# Fitting a nanobody to a Roseimicrobium PepSY domain-containing protein

The site on this PepSY domain-containing protein from Roseimicrobium poses a problem of mixed chemistry: its strands expose greasy side chains among charged ones, and the adjoining loops carry both acids and a base. A nanobody has to cover the nonpolar surface without stranding those charges away from water. All structures and binding effects here are predictions from assessing modelled interfaces, not measurements.

Target sequence: MIGTPWKSVFALVVAGLSLCSVAKAQELKLNECPPAVQSTIQSNGQGGTLTELKLVDRDGGTFYVAEIGLPENRDMKLYIAPDGTLVRSRKEIDFRETPAKVRSTVLSLMPAGSTVTDVDVDTTEGVTIYVVEFKVSEQLERKITMNAEGAVMSEHDKTRRSK

Starting nanobody: QVQLVESGGGLVQAGGSLRLSCAASERTDSDYTMGWFRQAPGKEREFVAAIGWNRGRTDYADSVKGRFTISRDNNKNTISLQMNSLKPEDTAVYYCAALDFPFPGGNARVFQHWGQGTQVTVSS

The predicted pose of the binder on its target:
Amino acid sequence: MIGTPWKSVFALVVAGLSLCSVAKAQELKLNECPPAVQSTIQSNGQGGTLTELKLVDRDGGTFYVAEIGLPENRDMKLYIAPDGTLVRSRKEIDFRETPAKVRSTVLSLMPAGSTVTDVDVDTTEGVTIYVVEFKVSEQLERKITMNAEGAVMSEHDKTRRSK
Amino acid sequence: QVQLVESGGGLVQAGGSLRLSCAASERTDSDYTMGWFRQAPGKEREFVAAIGWNRGRTDYADSVKGRFTISRDNNKNTISLQMNSLKPEDTAVYYCAALDFPFPGGNARVFQHWGQGTQVTVSS
């Protein structure tokens, strides 16, 4: 009589369970979105061309990011909840399209010879800010974030190394 | 891309204190509003506290006001949550979150960067 002993060893593997929350981005076509998301893109596209659409899945929830190409090589991003709610939008605009108080603040902070290089309007949950970048020198750019009343909320300098 | 790492969770008796920390990646060229959310088993993730960029404006959920204090260190890459007078109902996984927008309120869906979370357990 021959028994074939085999051992089942249950090693307790205490894996350090770090719930690693990694955002996943998946490129989509417009018709692959919920109808409510499609409607939001179409109604907020401002006559531009949809250039990219991503589904982002993360711990704060799932949302869609639509990139819209606008005239003069400008862009806009729409951040849309699955129910079609527009959560955030960010659009590149001309400096003259900012509120007069924003322009006044920027001009008061620009050194002579500075050039405005980028202007964004960013609206999140009904709150709007303006982000203005200007080139102070070949090695120095400045970014100013303001509310619609021109109150400065932050100021950053960026130094160019490879120039 | 900012990366967030929480620390300081653990087991504590009711009435005790813990201090959580969250470190953001050192390569940020933007200001971030940072905050804490928590999620107990079987519940939705809820807002705890946030601290805005540049002047340090703070906001708290009603359930933690007067007991919890959010702060940001001098280099602005690290936030802390001092949790005093802890209760069993504070038991949850605590998540650090960040958003490159000032004054987001407590809506989790607007926060774009999240940490892995740290467990806080408050025993009676």

Numbering is sequential along each chain, with no antibody scheme. CDR3 supplies most of the starting contacts, helped by CDR1, CDR2 and the framework. Every replacement is in the nanobody and is made on the parent, the best design so far.

## Round 1: W53M and G105S

W53, in CDR2, rests against target T145 and S154 and hydrogen-bonds to the backbone of target M153. G105, in CDR3, has no lasting contact. The variant ranks far worse, with no reliable binding mode. Methionine lacks the indole's hydrogen-bond donor and serine restricts the backbone, either of which might matter in this parent.

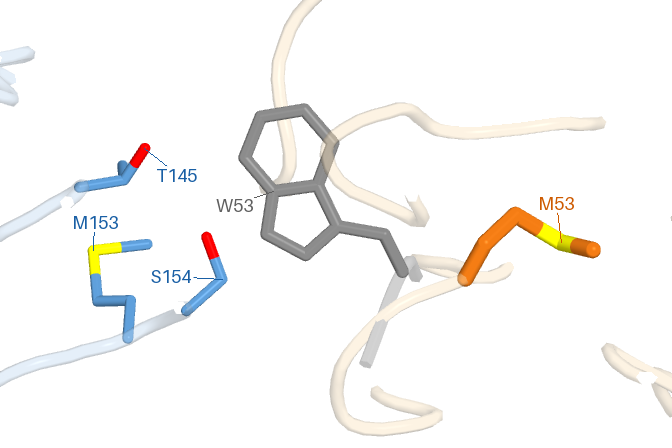
W53M near target T145, M153 and S154, with the old side chain gray, the new one orange and target residues blue. Throughout, dashed lines are the polar contacts of just the one model drawn; the text follows the consensus of the predictions, so the two can differ.

## Round 2: F103Y and F111D

In CDR3, F103 has no consistent partner, while F111 hydrogen-bonds through its backbone to target R58. Predicted affinity falls sharply, and the docking becomes uncertain. Aspartate could make the same backbone bond, so the contacts leave this unexplained; the rings may help shape the loop.

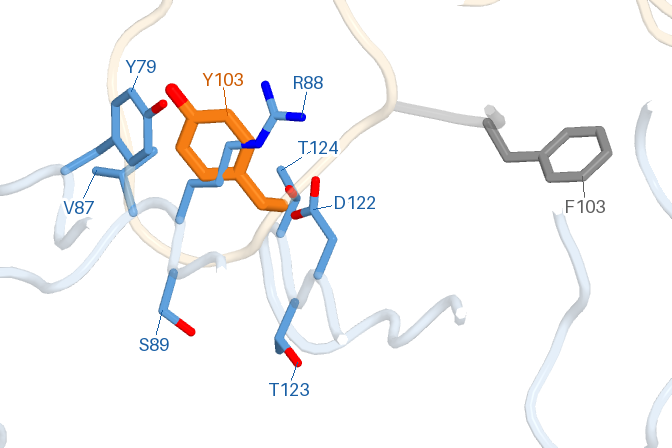
F103Y, overlaid on the parent's pose, near target V87, R88, D122 and T124.

## Round 3: L99F and V110L

Both sit in CDR3, where L99 grazes target R88 and V110 lies against target V87, T124 and E125. The pair ranks better and becomes the parent.

L110 keeps those neighbours, and F99 brushes target R88 and T124. The pose shifts: F103 reaches target V127 and R109 gains hydrogen bonds to the backbone of target G60 and T62, while Q112 loses its bond to target R88. The larger nonpolar side chains plausibly seat the loop better, though neither can be credited alone.

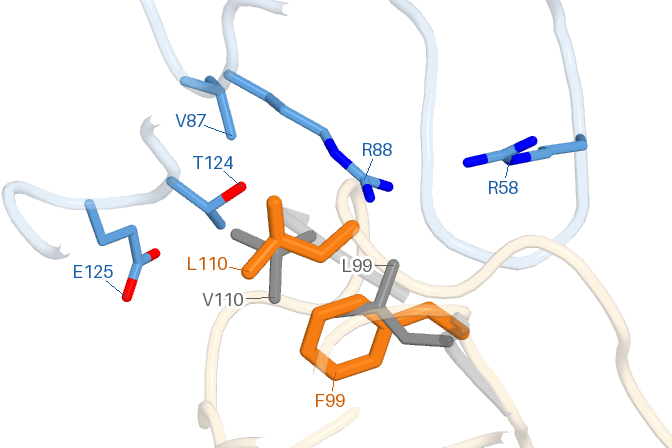
V110L and L99F near target R58, V87, R88, T124 and E125.

## Round 4: D29N, D100T and F103L

D29, in CDR1, touches target K158. In CDR3, D100 makes a salt bridge and a backbone hydrogen bond with target R88, and F103 covers target V127 and M153. The trio is predicted to diminish binding greatly, leaving no dependable pose. Removing two acids beside basic residues may hurt, as may shrinking the aromatic contact.

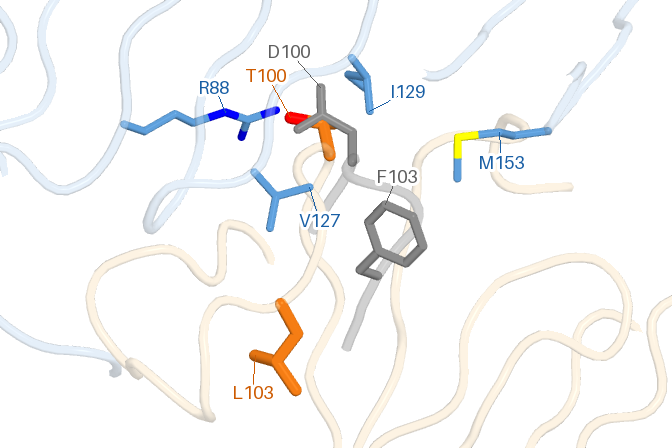
F103L and D100T, overlaid on the parent's pose, near target R88, V127, I129 and M153.

## Round 5: F103Y and Q112D

F103 lies over target V127 and M153, and Q112, late in CDR3, leans on target R58. This variant ranks far below the parent and cannot be placed with confidence. A hydroxyl may suit that nonpolar patch poorly, but tyrosine's effect is not separated from aspartate's.

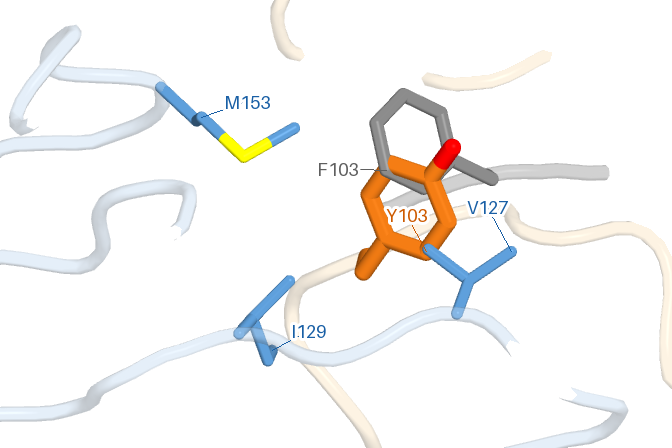
F103Y, overlaid on the parent's pose, near target V127, I129 and M153.

## Round 6: A108L and Q112D

A108, in CDR3, touches target G60, and Q112 contacts target R58. Predicted affinity falls steeply, with no trustworthy arrangement of the complex. The contacts offer no clear cause, since an acid beside arginine looks reasonable.

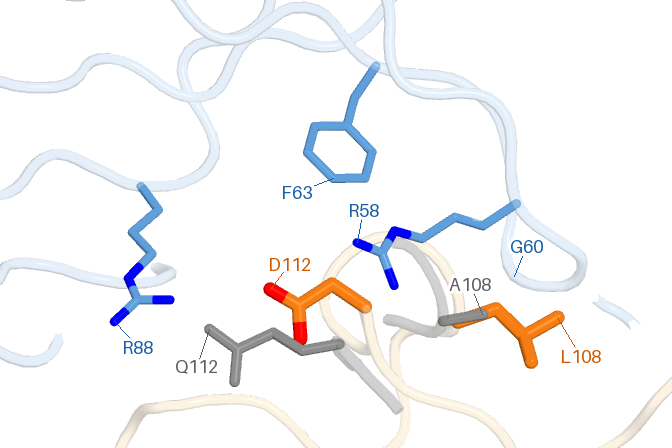
Q112D and A108L near target R58, G60, F63 and R88.

## Round 7: F101D, R109S and L110R

All three are in CDR3. F101 spans target D122, T124, V127 and I129; R109 runs along the target loop from R58 to T62 and touches target A81; L110 meets target V87, T124 and E125. The result ranks far worse, and its pose is unresolved. Charges at 101 and 110 would probably be costly to bury, and D101 would also face the target's acidic D122.

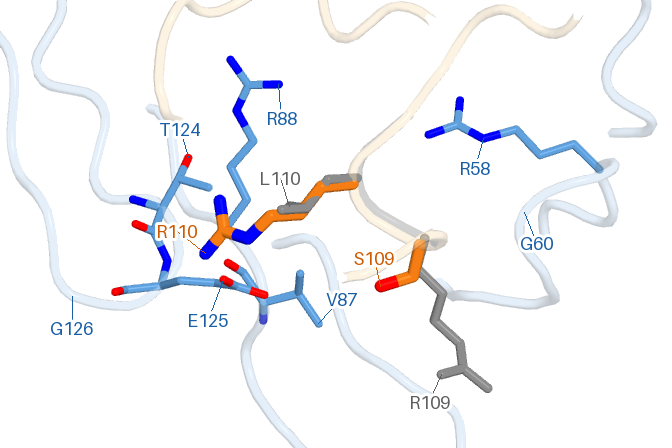
R109S and L110R, overlaid on the parent's pose, near target R58, G60, V87, T124 and E125.

## Round 8: F101P and P102I

F101 covers the patch around target V127 and I129, and its neighbour P102 nestles against target I129 and M153. A large loss of binding is predicted, and no convincing pose emerges. Both replacements are nonpolar, but removing the aromatic ring and moving the proline probably spoil the loop's fit.

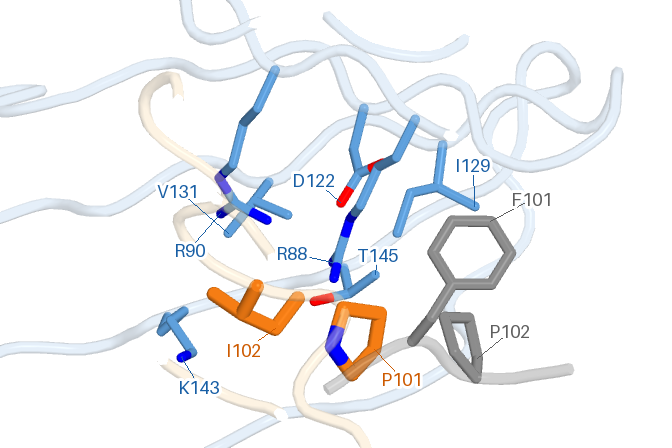
F101P and P102I, overlaid on the parent's pose, near target R88, D122, I129 and V131.

## Round 9: A108I and R109V

A108 touches target G60, while R109 hydrogen-bonds with target R58, G60 and T62. Predicted affinity rises, and both replacements carry forward.

I108 stays against target G60, but V109 settles among target F63, Y79 and V87. CDR1 gains backbone hydrogen bonds to target H156 and K143, while N107 loses its bond to target E125. Covering a hydrophobic patch likely outweighs the lost polar contacts, although I108 may contribute too.

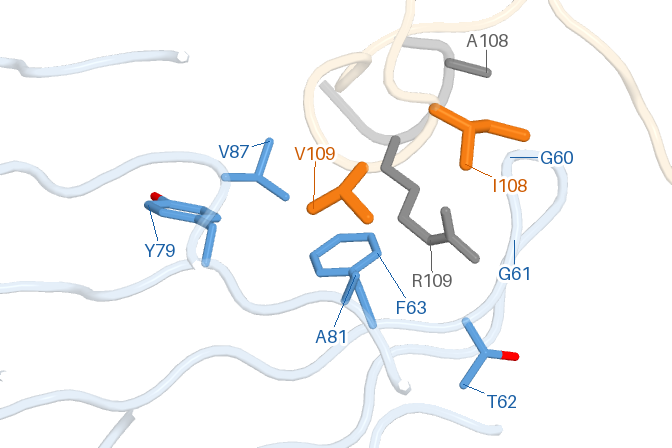
R109V and A108I near target G60, F63, Y79 and V87.

## Round 10: W53M, G105S and Q112D

W53 contacts target M153 and S154, G105 skims target E125, and Q112 only brushes target R58 and R88. The ranking is essentially unchanged, so the parent stays.

M53 has no persistent contact, S105 hydrogen-bonds to target E125, and D112 remains peripheral. D29 gains salt bridges with target K143 and K158, but CDR1 loses its recent backbone bonds. Gains and losses may cancel. All three replacements appeared in much poorer variants earlier, so their effects seem to depend on context.

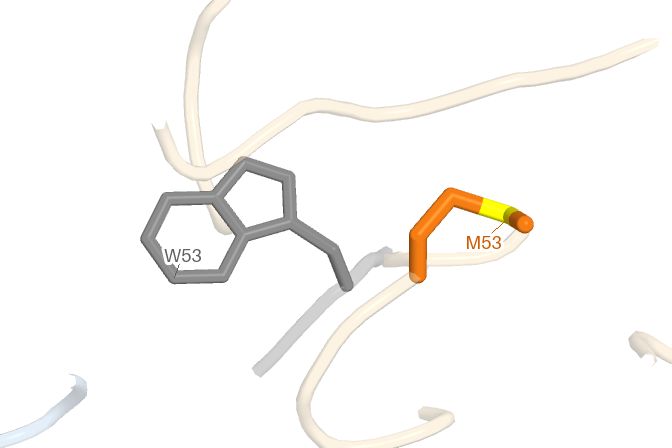
W53M, with the parent overlaid on the new pose and no target residue near enough to draw.

## Round 11: D31L, P102N and F111L

D31, in CDR1, hydrogen-bonds to target H156, P102 touches target I129 and M153, and F111 bonds through its backbone to target R58. Predicted affinity drops far below the parent's, without a credible docking. Leucine cannot make D31's side-chain bond, and asparagine puts a polar group on greasy surface; either could be responsible, as could losing the ring at 111.

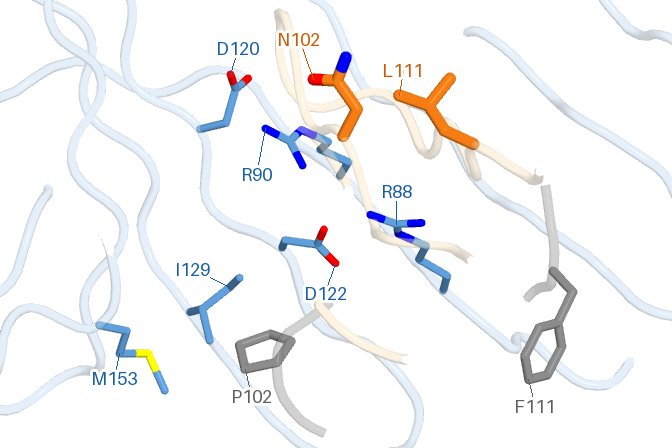
P102N and F111L, overlaid on the parent's pose, near target R88, D122, I129 and M153.

## Round 12: D31P, G106N and I108T

D31 bonds to target H156, while in CDR3 G106 grazes target E125 and I108 meets target G60. The combination ranks much worse, its placement uncertain. Losing D31's hydrogen bond is a suspect shared with the previous round, but the loop may also need glycine's flexibility.

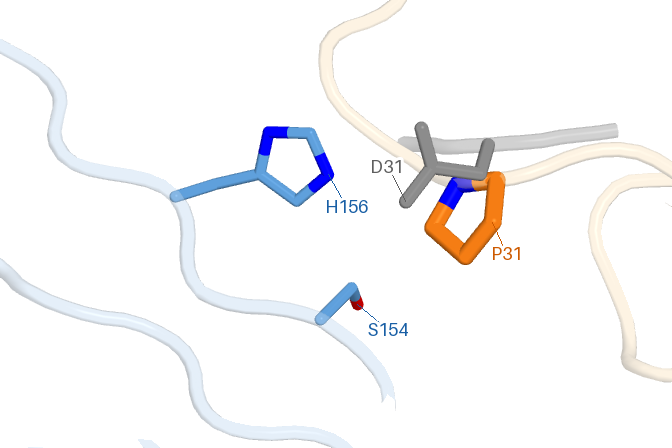
D31P, overlaid on the parent's pose, near target S154 and H156.

## Round 13: S30R, G105S and Q112D

S30, in CDR1, hydrogen-bonds to target K143. G105 lightly touches target E125, as Q112 does target R58 and R88. Together the replacements are predicted to boost binding, giving a new parent.

S105 and N107 now both hydrogen-bond to target E125, and D112 forms a salt bridge with target R58, though D100 loses its bridge to target R88. The new polar pairings are a plausible source of the gain. Unlike round 10, this variant keeps W53 and adds R30, whose like charge beside target K143 explains no benefit.

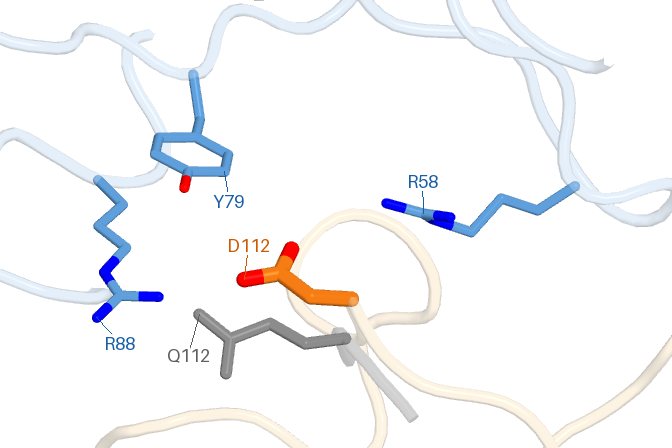
Q112D near target R58, Y79 and R88.

## Round 14: W53M and F111Y

W53 rests on target S154, and F111 makes its backbone bond to target R58. Predicted affinity holds about level, and the parent is retained.

M53 again lacks a stable partner, while Y111 preserves the backbone bond. R30 reaches target D120 in a salt bridge and touches target V131, but also nears the like-charged target R90. The tryptophan seems dispensable here, and tyrosine may pass because it keeps an aromatic ring.

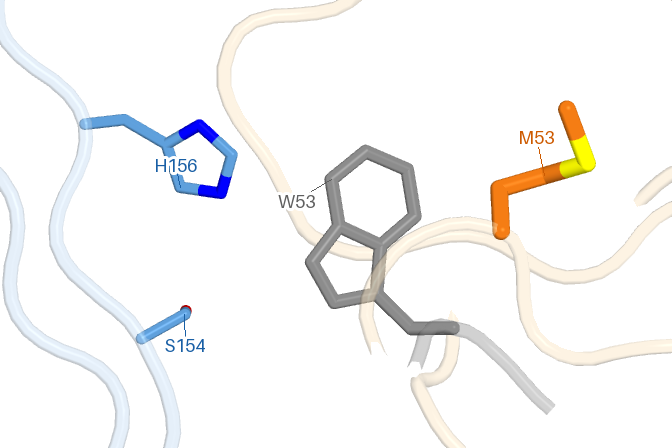
W53M near target S154 and H156.

## Round 15: S105N and F111K

S105 hydrogen-bonds to target E125, and F111's backbone to target R58. This pair ranks far worse and yields no well-defined complex. Asparagine may be too large for the turn, or lysine may both forfeit the ring's support and repel nearby target arginines.

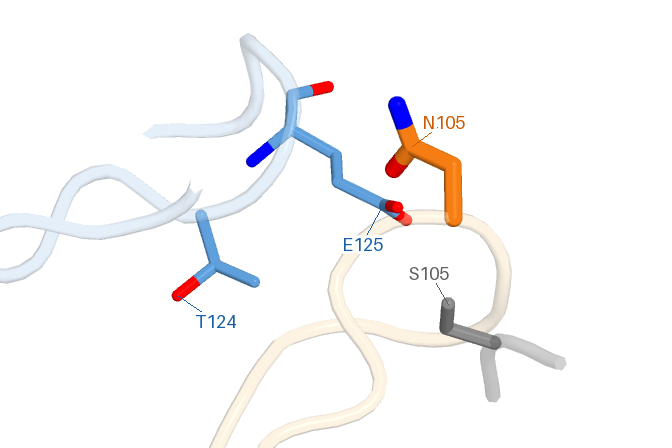
S105N, overlaid on the parent's pose, near target T124 and E125.

## The final design and what the target wants

The best design comes from round 13 and carries S30R, L99F, G105S, A108I, R109V, V110L and Q112D. It ranks far better than the start, with a confidently predicted interface.

Final nanobody: QVQLVESGGGLVQAGGSLRLSCAASERTDRDYTMGWFRQAPGKEREFVAAIGWNRGRTDYADSVKGRFTISRDNNKNTISLQMNSLKPEDTAVYYCAAFDFPFPSGNIVLFDHWGQGTQVTVSS

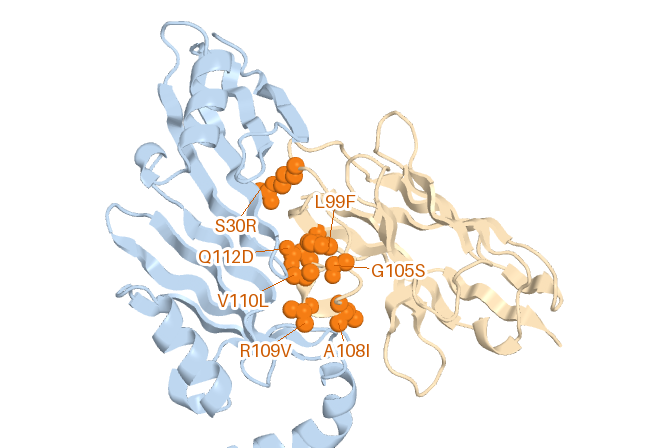
The final complex, with the target pale blue, the nanobody pale orange and side chains that differ from the start as orange spheres.

The predictions favor a CDR3 that covers two largely nonpolar patches. F101, P102 and F103 supply rings over target V127, I129 and M153, while aliphatic V109 and L110 cover the surface around target F63 and V87, with I108 against the neighbouring loop.

Around this core they favor matched polar groups: S105 and N107 for target E125, D112 for target R58, and acids at 29 and 31 for target K158 and H156. Backbone bonds from D100 to target R88, and from I108 and F111 to target R58, help locate the loop, and framework R45 pairs with target D59.

The models argue against charge at 101 or 110, disturbing F101 through F103, removing D31, or putting a nonaromatic residue at 111. Because the replacements always come in groups, these preferences remain inferences about individual positions.